The target is a DUF4177 domain-containing protein from Bacillales, possibly a single domain of it. Its site spans several strands and adjoining loops, and the binder is an 84-residue miniprotein that meets it with two helices.

Target sequence: MKWQYKTYSWNSAYLLGKYEELEKDLNKLGEEGWEVINSVPIQFRGDDGVTEQTDEVVYLLKREID

Starting binder: HLSDREAEIARIRRARRRVYRQYQRNKQRILDFFQESLEQYGAEDEEDEEELEEIFQEIQKALESNYRRSQRKLRRRLEEVENQ

This is the structural model for those sequences.
Amino acid sequence: MKWQYKTYSWNSAYLLGKYEELEKDLNKLGEEGWEVINSVPIQFRGDDGVTEQTDEVVYLLKREID
Amino acid sequence: HLSDREAEIARIRRARRRVYRQYQRNKQRILDFFQESLEQYGAEDEEDEEELEEIFQEIQKALESNYRRSQRKLRRRLEEVENQ
């Protein structure tokens, strides 16, 4: 059994919290056989080092190939 | 006004410390994420482990690139204030 792995990044600050776009992207990946298996939020401050940014979430996905 | 200039320098230095601390926290999150992924979803063969390691390294590279960019911008701002 062979697996592929990839990441998908979603940034709520950039997208202003548009969860519909996240759902659409994940569902499209699901149609292609990708399954989300883990995620990690990464917090950034703005380029000025003072302004807090919303999280970027990195999703880890896997897909079986043969 | 010197106190205004000194206050601006202090603000920039605090911002650089905050950027550094956030970078260190994000590095730990990524390390934990990689360890969890290996433990729970790691494959029994070398090819799958190597692919996960490559993904981890790419995420770390992106994090480090973001950190370096932020610090360069803050360093430039500090130099501008110091040259007033």
């Amino acid at each position: 059994m062979k697996w592929q792995y990839k990441t998908y990044s979603w940034n709520s600050a950039y997208l202003l919290g548009k969860y519909e776009e996240l759902e659409k992207d994940l569902n499209k990946l699901g149609e292609e056989g990708w399954e989300v298996i883990n995620s990690v939020p990464i917090q950034f401050r703005g380029d000025d080092g003072v302004t807090e940014q919303t999280d970027e979430v990195v999703y880890l996905l896997k897909r079986e190939i043969d | 006004h010197l106190s205004d200039r000194e206050a601006e320098i202090a603000r920039i230095r605090r911002a650089r410390r905050r950027v550094y601390r956030q970078y260190q926290r994000n590095k730990q999150r990524i390390l934990d994420f990689f360890q969890e992924s290996l433990e729970q979803y790691g494959a029994e063969d070398e090819e799958d482990e190597e692919e996960l390691e490559e993904i981890f390294q790419e995420i770390q590279k992106a994090l480090e690139s973001n950190y370096r960019r932020s610090q360069r911008k803050l360093r430039r701002r500090l130099e501008e204030v110091e040259n007033q």

All structures and binding outcomes here come from computation, not measurement. Every substitution is in the binder, and each mutant is built on the running best, initially the starting binder.

What do R29L and S37A do? In helix 1, R29 hydrogen-bonds to target Q43, and S37 to target N38.

Prediction: Binding is reduced, and the model finds no reliable placement for the binder. Neither new side chain can hydrogen-bond, which may explain the loss.

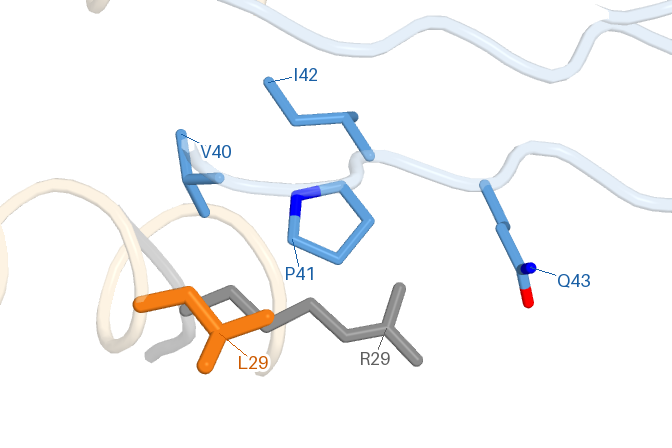
R29L beside target V40, P41, I42 and Q43, with the old side chain gray, the new one orange and target residues blue. Only one of the repeated predictions is pictured each time, with dashes for its possible hydrogen bonds; the text follows the consensus of the predictions, so the two can differ.

What if R29Q comes with N66R? R29 bonds to target Q43, while N66 in helix 2 rests against target F44.

Prediction: Binding is essentially unchanged. Q29 only grazes target V40, P41 and I42, while R66 stays against target F44 and adds a salt bridge to target E56. Either R29's bond is dispensable or the new bridge compensates.

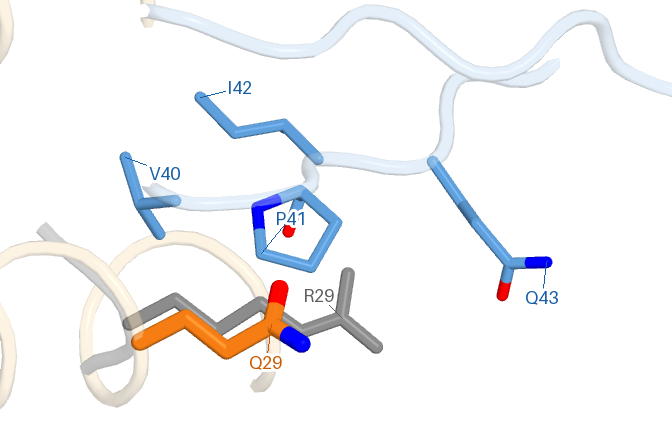
R29Q near target V40, P41, I42 and Q43.

How do E51L and R69N fare in helix 2? E51 lies against target Y5 and bonds to its backbone; R69 has no lasting contact.

Prediction: Expected affinity stays about level. L51 still touches target Y5, N69 remains free, and binder L74 leaves target D48. Nonpolar packing may make up for the missing bond.

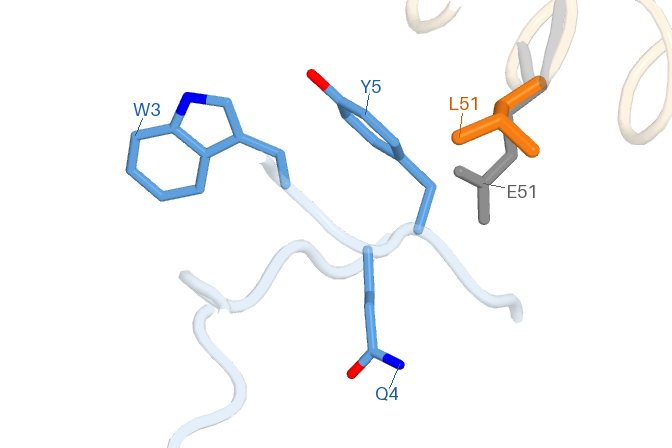
E51L beside target W3, Q4 and Y5.

What follows from A15E, F33L, E51T and R77K? In helix 1, A15 touches target G49, and F33 covers target N38, S39, V40 and L60. In helix 2, E51 bonds to target Y5 and R77 grazes target D48.

Prediction: This mutant is far less likely to bind, by the model, and has no dependable pose. Leucine may cover the strands less well than a ring, though any of the four substitutions could contribute.

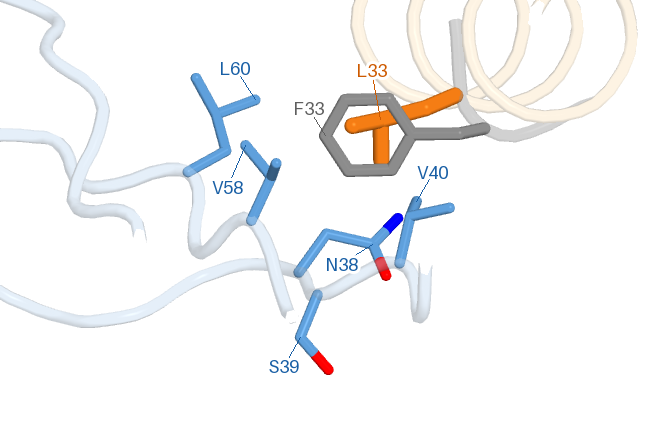
F33L among target N38, S39, V40, V58 and L60.

What about I30W with L74Y? I30 in helix 1 sits on target V40 and I42, and L74 in helix 2 meets target loop residue D48.

Prediction: Modelled affinity is much lower, with no convincing complex. Tryptophan may be too bulky for isoleucine's place, but its effect is not separated from the tyrosine's.

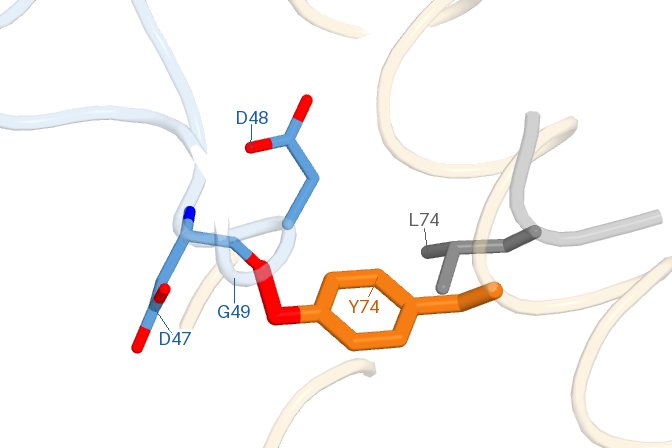
L74Y near target D47, D48 and G49.

How does the binder respond to A15M, R18V, I30Y and S37R? These helix 1 positions touch, respectively, target G49, the like-charged target R45, target V40 and I42, and target N38.

Prediction: Binding is sharply reduced, and the binder's placement becomes uncertain. Three side chains grow, so crowding is a plausible cause.

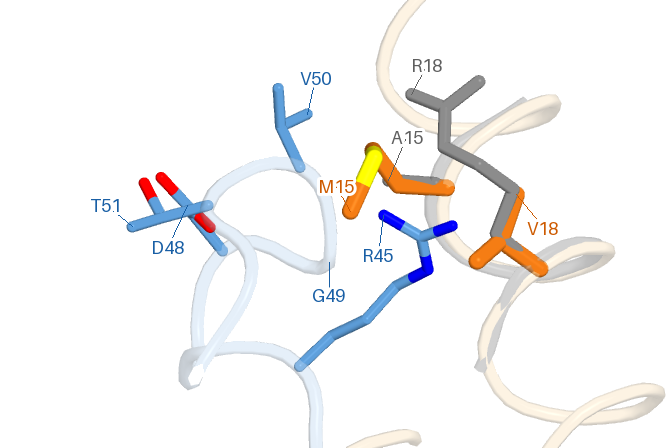
R18V and A15M, overlaid on the earlier design's pose, near target R45, D48, G49, V50 and T51.

What happens with N26L, F33L, L52F and N66M? N26 touches target I42 and bonds to the backbone of target Q43, while F33 covers the patch around target V40. In helix 2, L52 contacts target Y5 and L60, and N66 target F44.

Prediction: The modelled interface deteriorates severely, leaving no trustworthy pose. L26 cannot form asparagine's side-chain bond, and F33L again accompanies a large loss, so both are suspects.

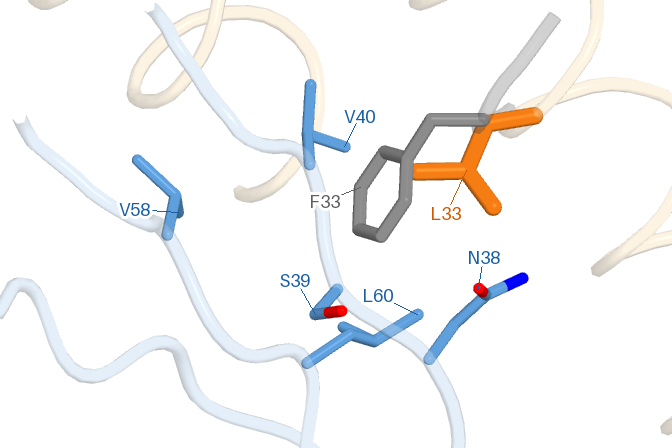
F33L beside target N38, S39, V40, V58 and L60.

What comes of D48S, I59V, K73H and R77T in helix 2? Binder D48 touches target Y5, and K73 forms a salt bridge with target D47. I59 skims target T7, I42 and V58, and R77 skims target D48.

Prediction: Binding is about the same. S48 stays on target Y5, V59 brushes target V58, and H73 and T77 make no stable contact. The salt bridge therefore seems inessential.

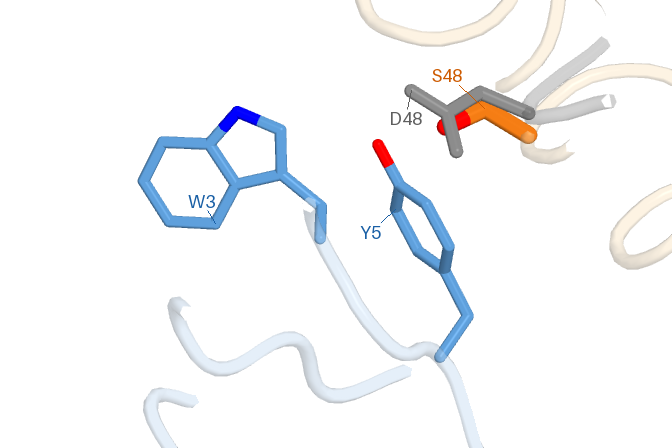
D48S beside target W3 and Y5.

And D48S paired with E51Q? Both original acidic residues lie against target Y5, with E51 bonding to its backbone.

Prediction: The pair is expected to enhance affinity greatly, and this mutant becomes the running best. S48 hydrogen-bonds to target Y5, and Q51 to the backbone of target W3 and Y5. Binder Y41 gains packing and a backbone bond with target Y5, and binder E44 meets target W3. An amide both donates and accepts hydrogen bonds, which probably suits exposed strand backbone. D48S brings no gain in the previous combination, pointing to E51Q or the pairing.

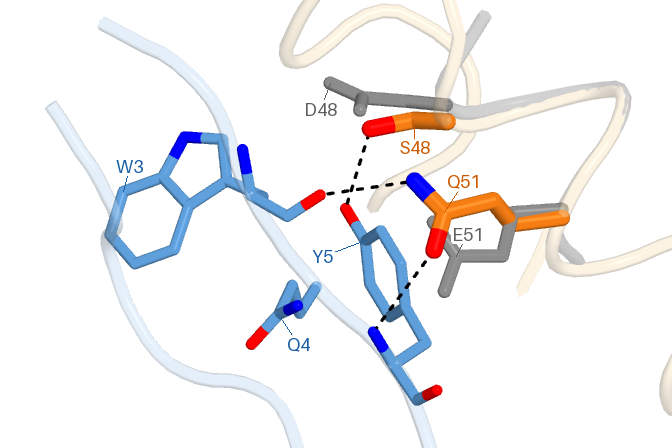
E51Q and D48S beside target W3, Q4 and Y5.

What do R25E, F33Y, E36Q and L74S change? R25 is near the like-charged target R45, F33 covers the patch around target V40, E36 grazes target N38, and L74 now has no regular partner.

Prediction: Computed affinity is lower. Y33 and Q36 keep the old contacts, while E25 and S74 are unengaged. Despite gains elsewhere, binder Q22 and R29 lose their bonds to target Q43, perhaps because helix 1 shifts.

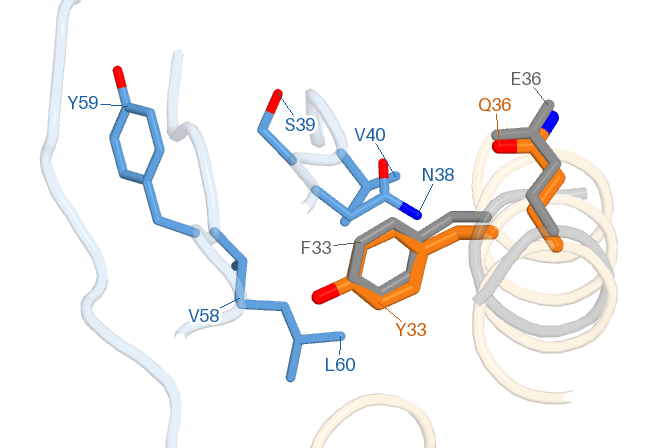
F33Y and E36Q near target N38, S39, V40 and L60.

How about R29Y, F33K, S37N and L63D? R29 bonds to target Q43, F33 spans target N38 to V40 and L60, S37 bonds to target N38, and L63 in helix 2 leans on target F44.

Prediction: The modelled interface deteriorates. Y29 moves onto target V40 and P41. K33 and N37 bond to target N38, but K33 loses target S39 and L60, and D63 scarcely reaches target F44. Charges probably suit these largely nonpolar patches poorly.

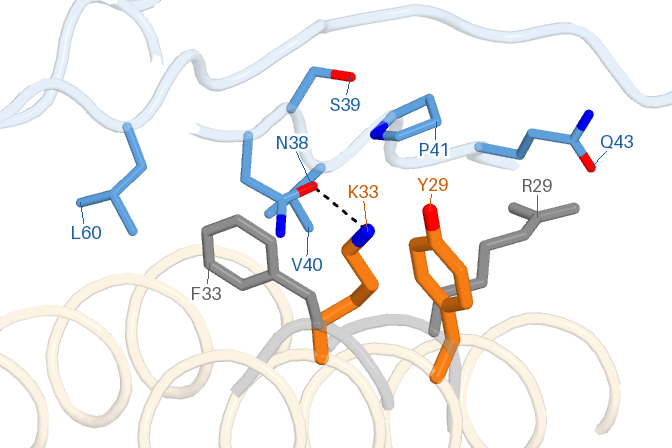
F33K and R29Y near target N38, V40, P41, Q43 and L60.

What is the effect of Y41H with K61E? Y41, late in helix 1, nestles against target Y5, I37 and K62, with a backbone bond to that Y5. K61 has no lasting contact.

Prediction: Binding is reduced. H41 keeps target I37 and bonds to target K62 but loses target Y5, while binder D45 releases target W3. E61 stays free, making the smaller, more polar ring the likelier cause.

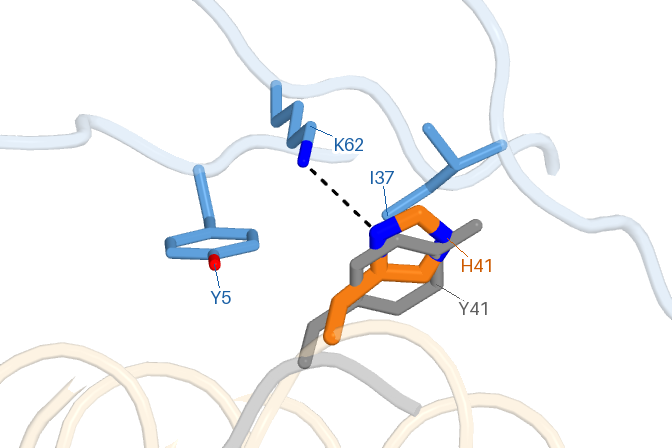
Y41H among target Y5, I37 and K62.

Where do I30A, S48G, L74F and R77E lead? I30 touches target I42 and S48 bonds to target Y5; the other two are unengaged.

Prediction: Expected affinity is far lower. A30 merely brushes target V40, G48 hardly reaches target Y5, and F74 and E77 find no partner. Binder E44 also loses target W3 and K62. Trimming two contact residues probably costs packing and a bond, and glycine may loosen helix 2.

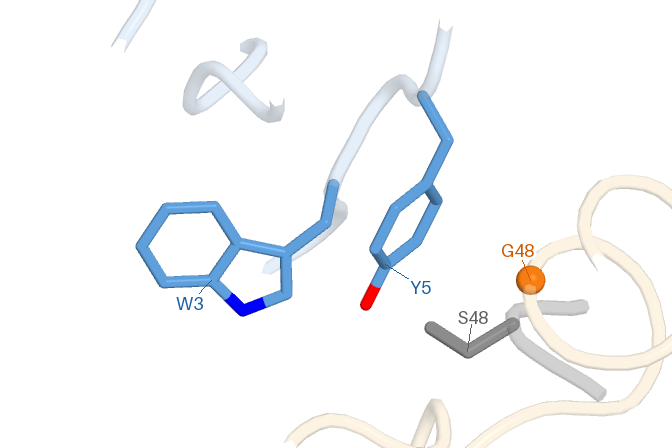
S48G beside target W3 and Y5.

What results from A7R, I12L, Q40R and N66H? The first three positions, in helix 1, have no persistent contact; N66 rests on target F44.

Prediction: Binding is improved, and all four substitutions join the running best. H66 stays on target F44, L12 grazes target V50, and R7 and R40 remain free. New hydrogen bonds run from binder R11 to the backbone of target D48, and from binder R18 to that of target R45 and G46, although binder Q22 loses target Q43. A closer hold on the loop may explain the gain, but no single substitution can be credited.

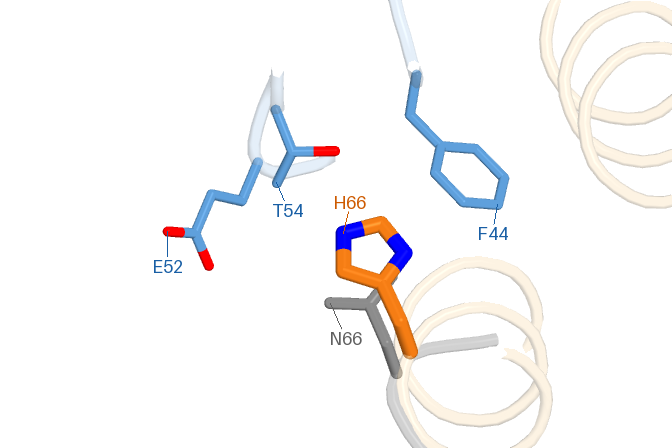
N66H near target F44, E52 and T54.

How do R11E, S37R, I55L and S70N play out? R11 bonds to the backbone of target D48, and S37 to target N38. In helix 2, I55 lies along target Y5, K6 and T7, and S70 touches target T51.

Prediction: The mutant is much less likely to bind, by the model. L55 keeps its contacts and N70 adds a bond to the backbone of target E52, but E11 disengages and R37 trades its bond for contact with target L60. The acidic loop may repel E11, and arginine may be too long at position 37.

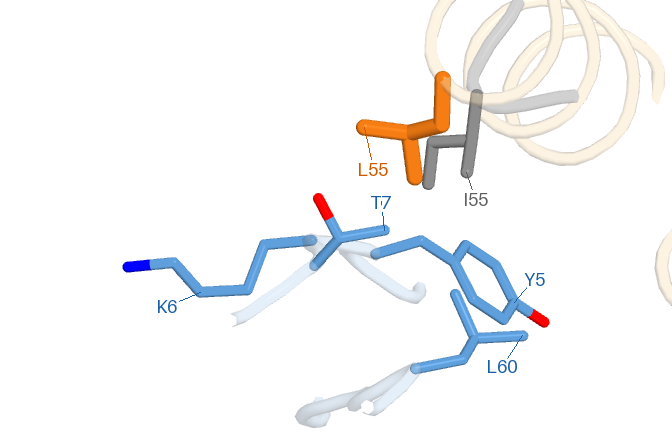
I55L beside target Y5, K6, T7 and L60.

What if R25K accompanies Y41H? R25 has no regular partner, while Y41 touches target Y5, I37 and K62.

Prediction: These substitutions are expected to reduce affinity. K25 stays free, and H41 retains target Y5 and I37 and bonds to target K62, while binder R18 loses its bond to target G46. Losing target Y5 thus cannot explain both Y41H results; lost packing against target K62 might.

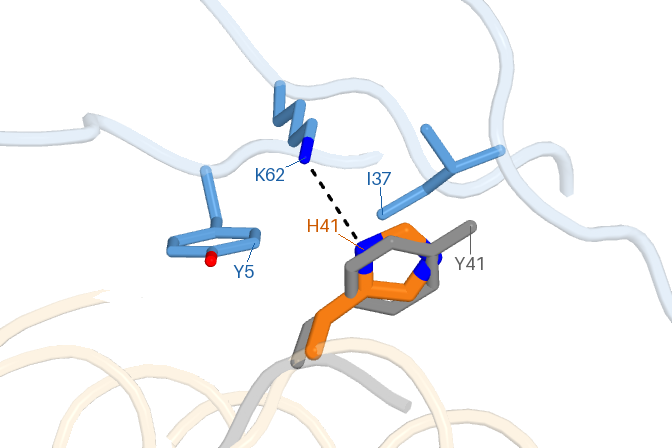
Y41H beside target Y5, I37 and K62.

The overall best carries A7R, I12L, Q40R, D48S, E51Q and N66H. Its predicted binding is greatly improved over the start, and its interface is modelled with confidence.

Final binder: HLSDREREIARLRRARRRVYRQYQRNKQRILDFFQESLERYGAEDEESEEQLEEIFQEIQKALESHYRRSQRKLRRRLEEVENQ

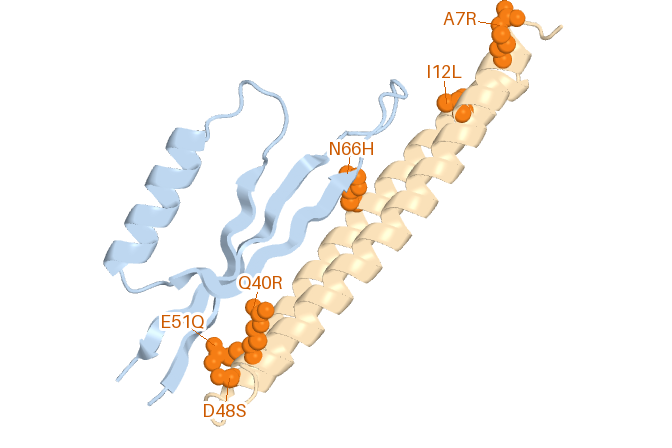
The whole final complex, with the target pale blue, the binder pale orange and side chains that differ from the start as orange spheres.

Against this target, the predictions favor neutral hydrogen-bonding side chains facing target W3 and Y5, namely binder S48 with Q51, supported by packing from binder Y41, L52 and I55. Across the strands from target N38 to I42, they favor phenylalanine at binder position 33, a medium-sized nonpolar residue at 30 and a small polar one at 37. Binder N26 bonds to the backbone of target Q43, binder L63 and H66 lie against target F44, and binder R11 and R18 hold the acidic loop around target D48.

The predictions disfavor histidine at binder position 41, much larger or smaller residues at 30, arginine at 37, glycine at 48, an acid at 11, and charges at 33 or 63. Because every mutant combines substitutions, these preferences for individual positions remain inferences.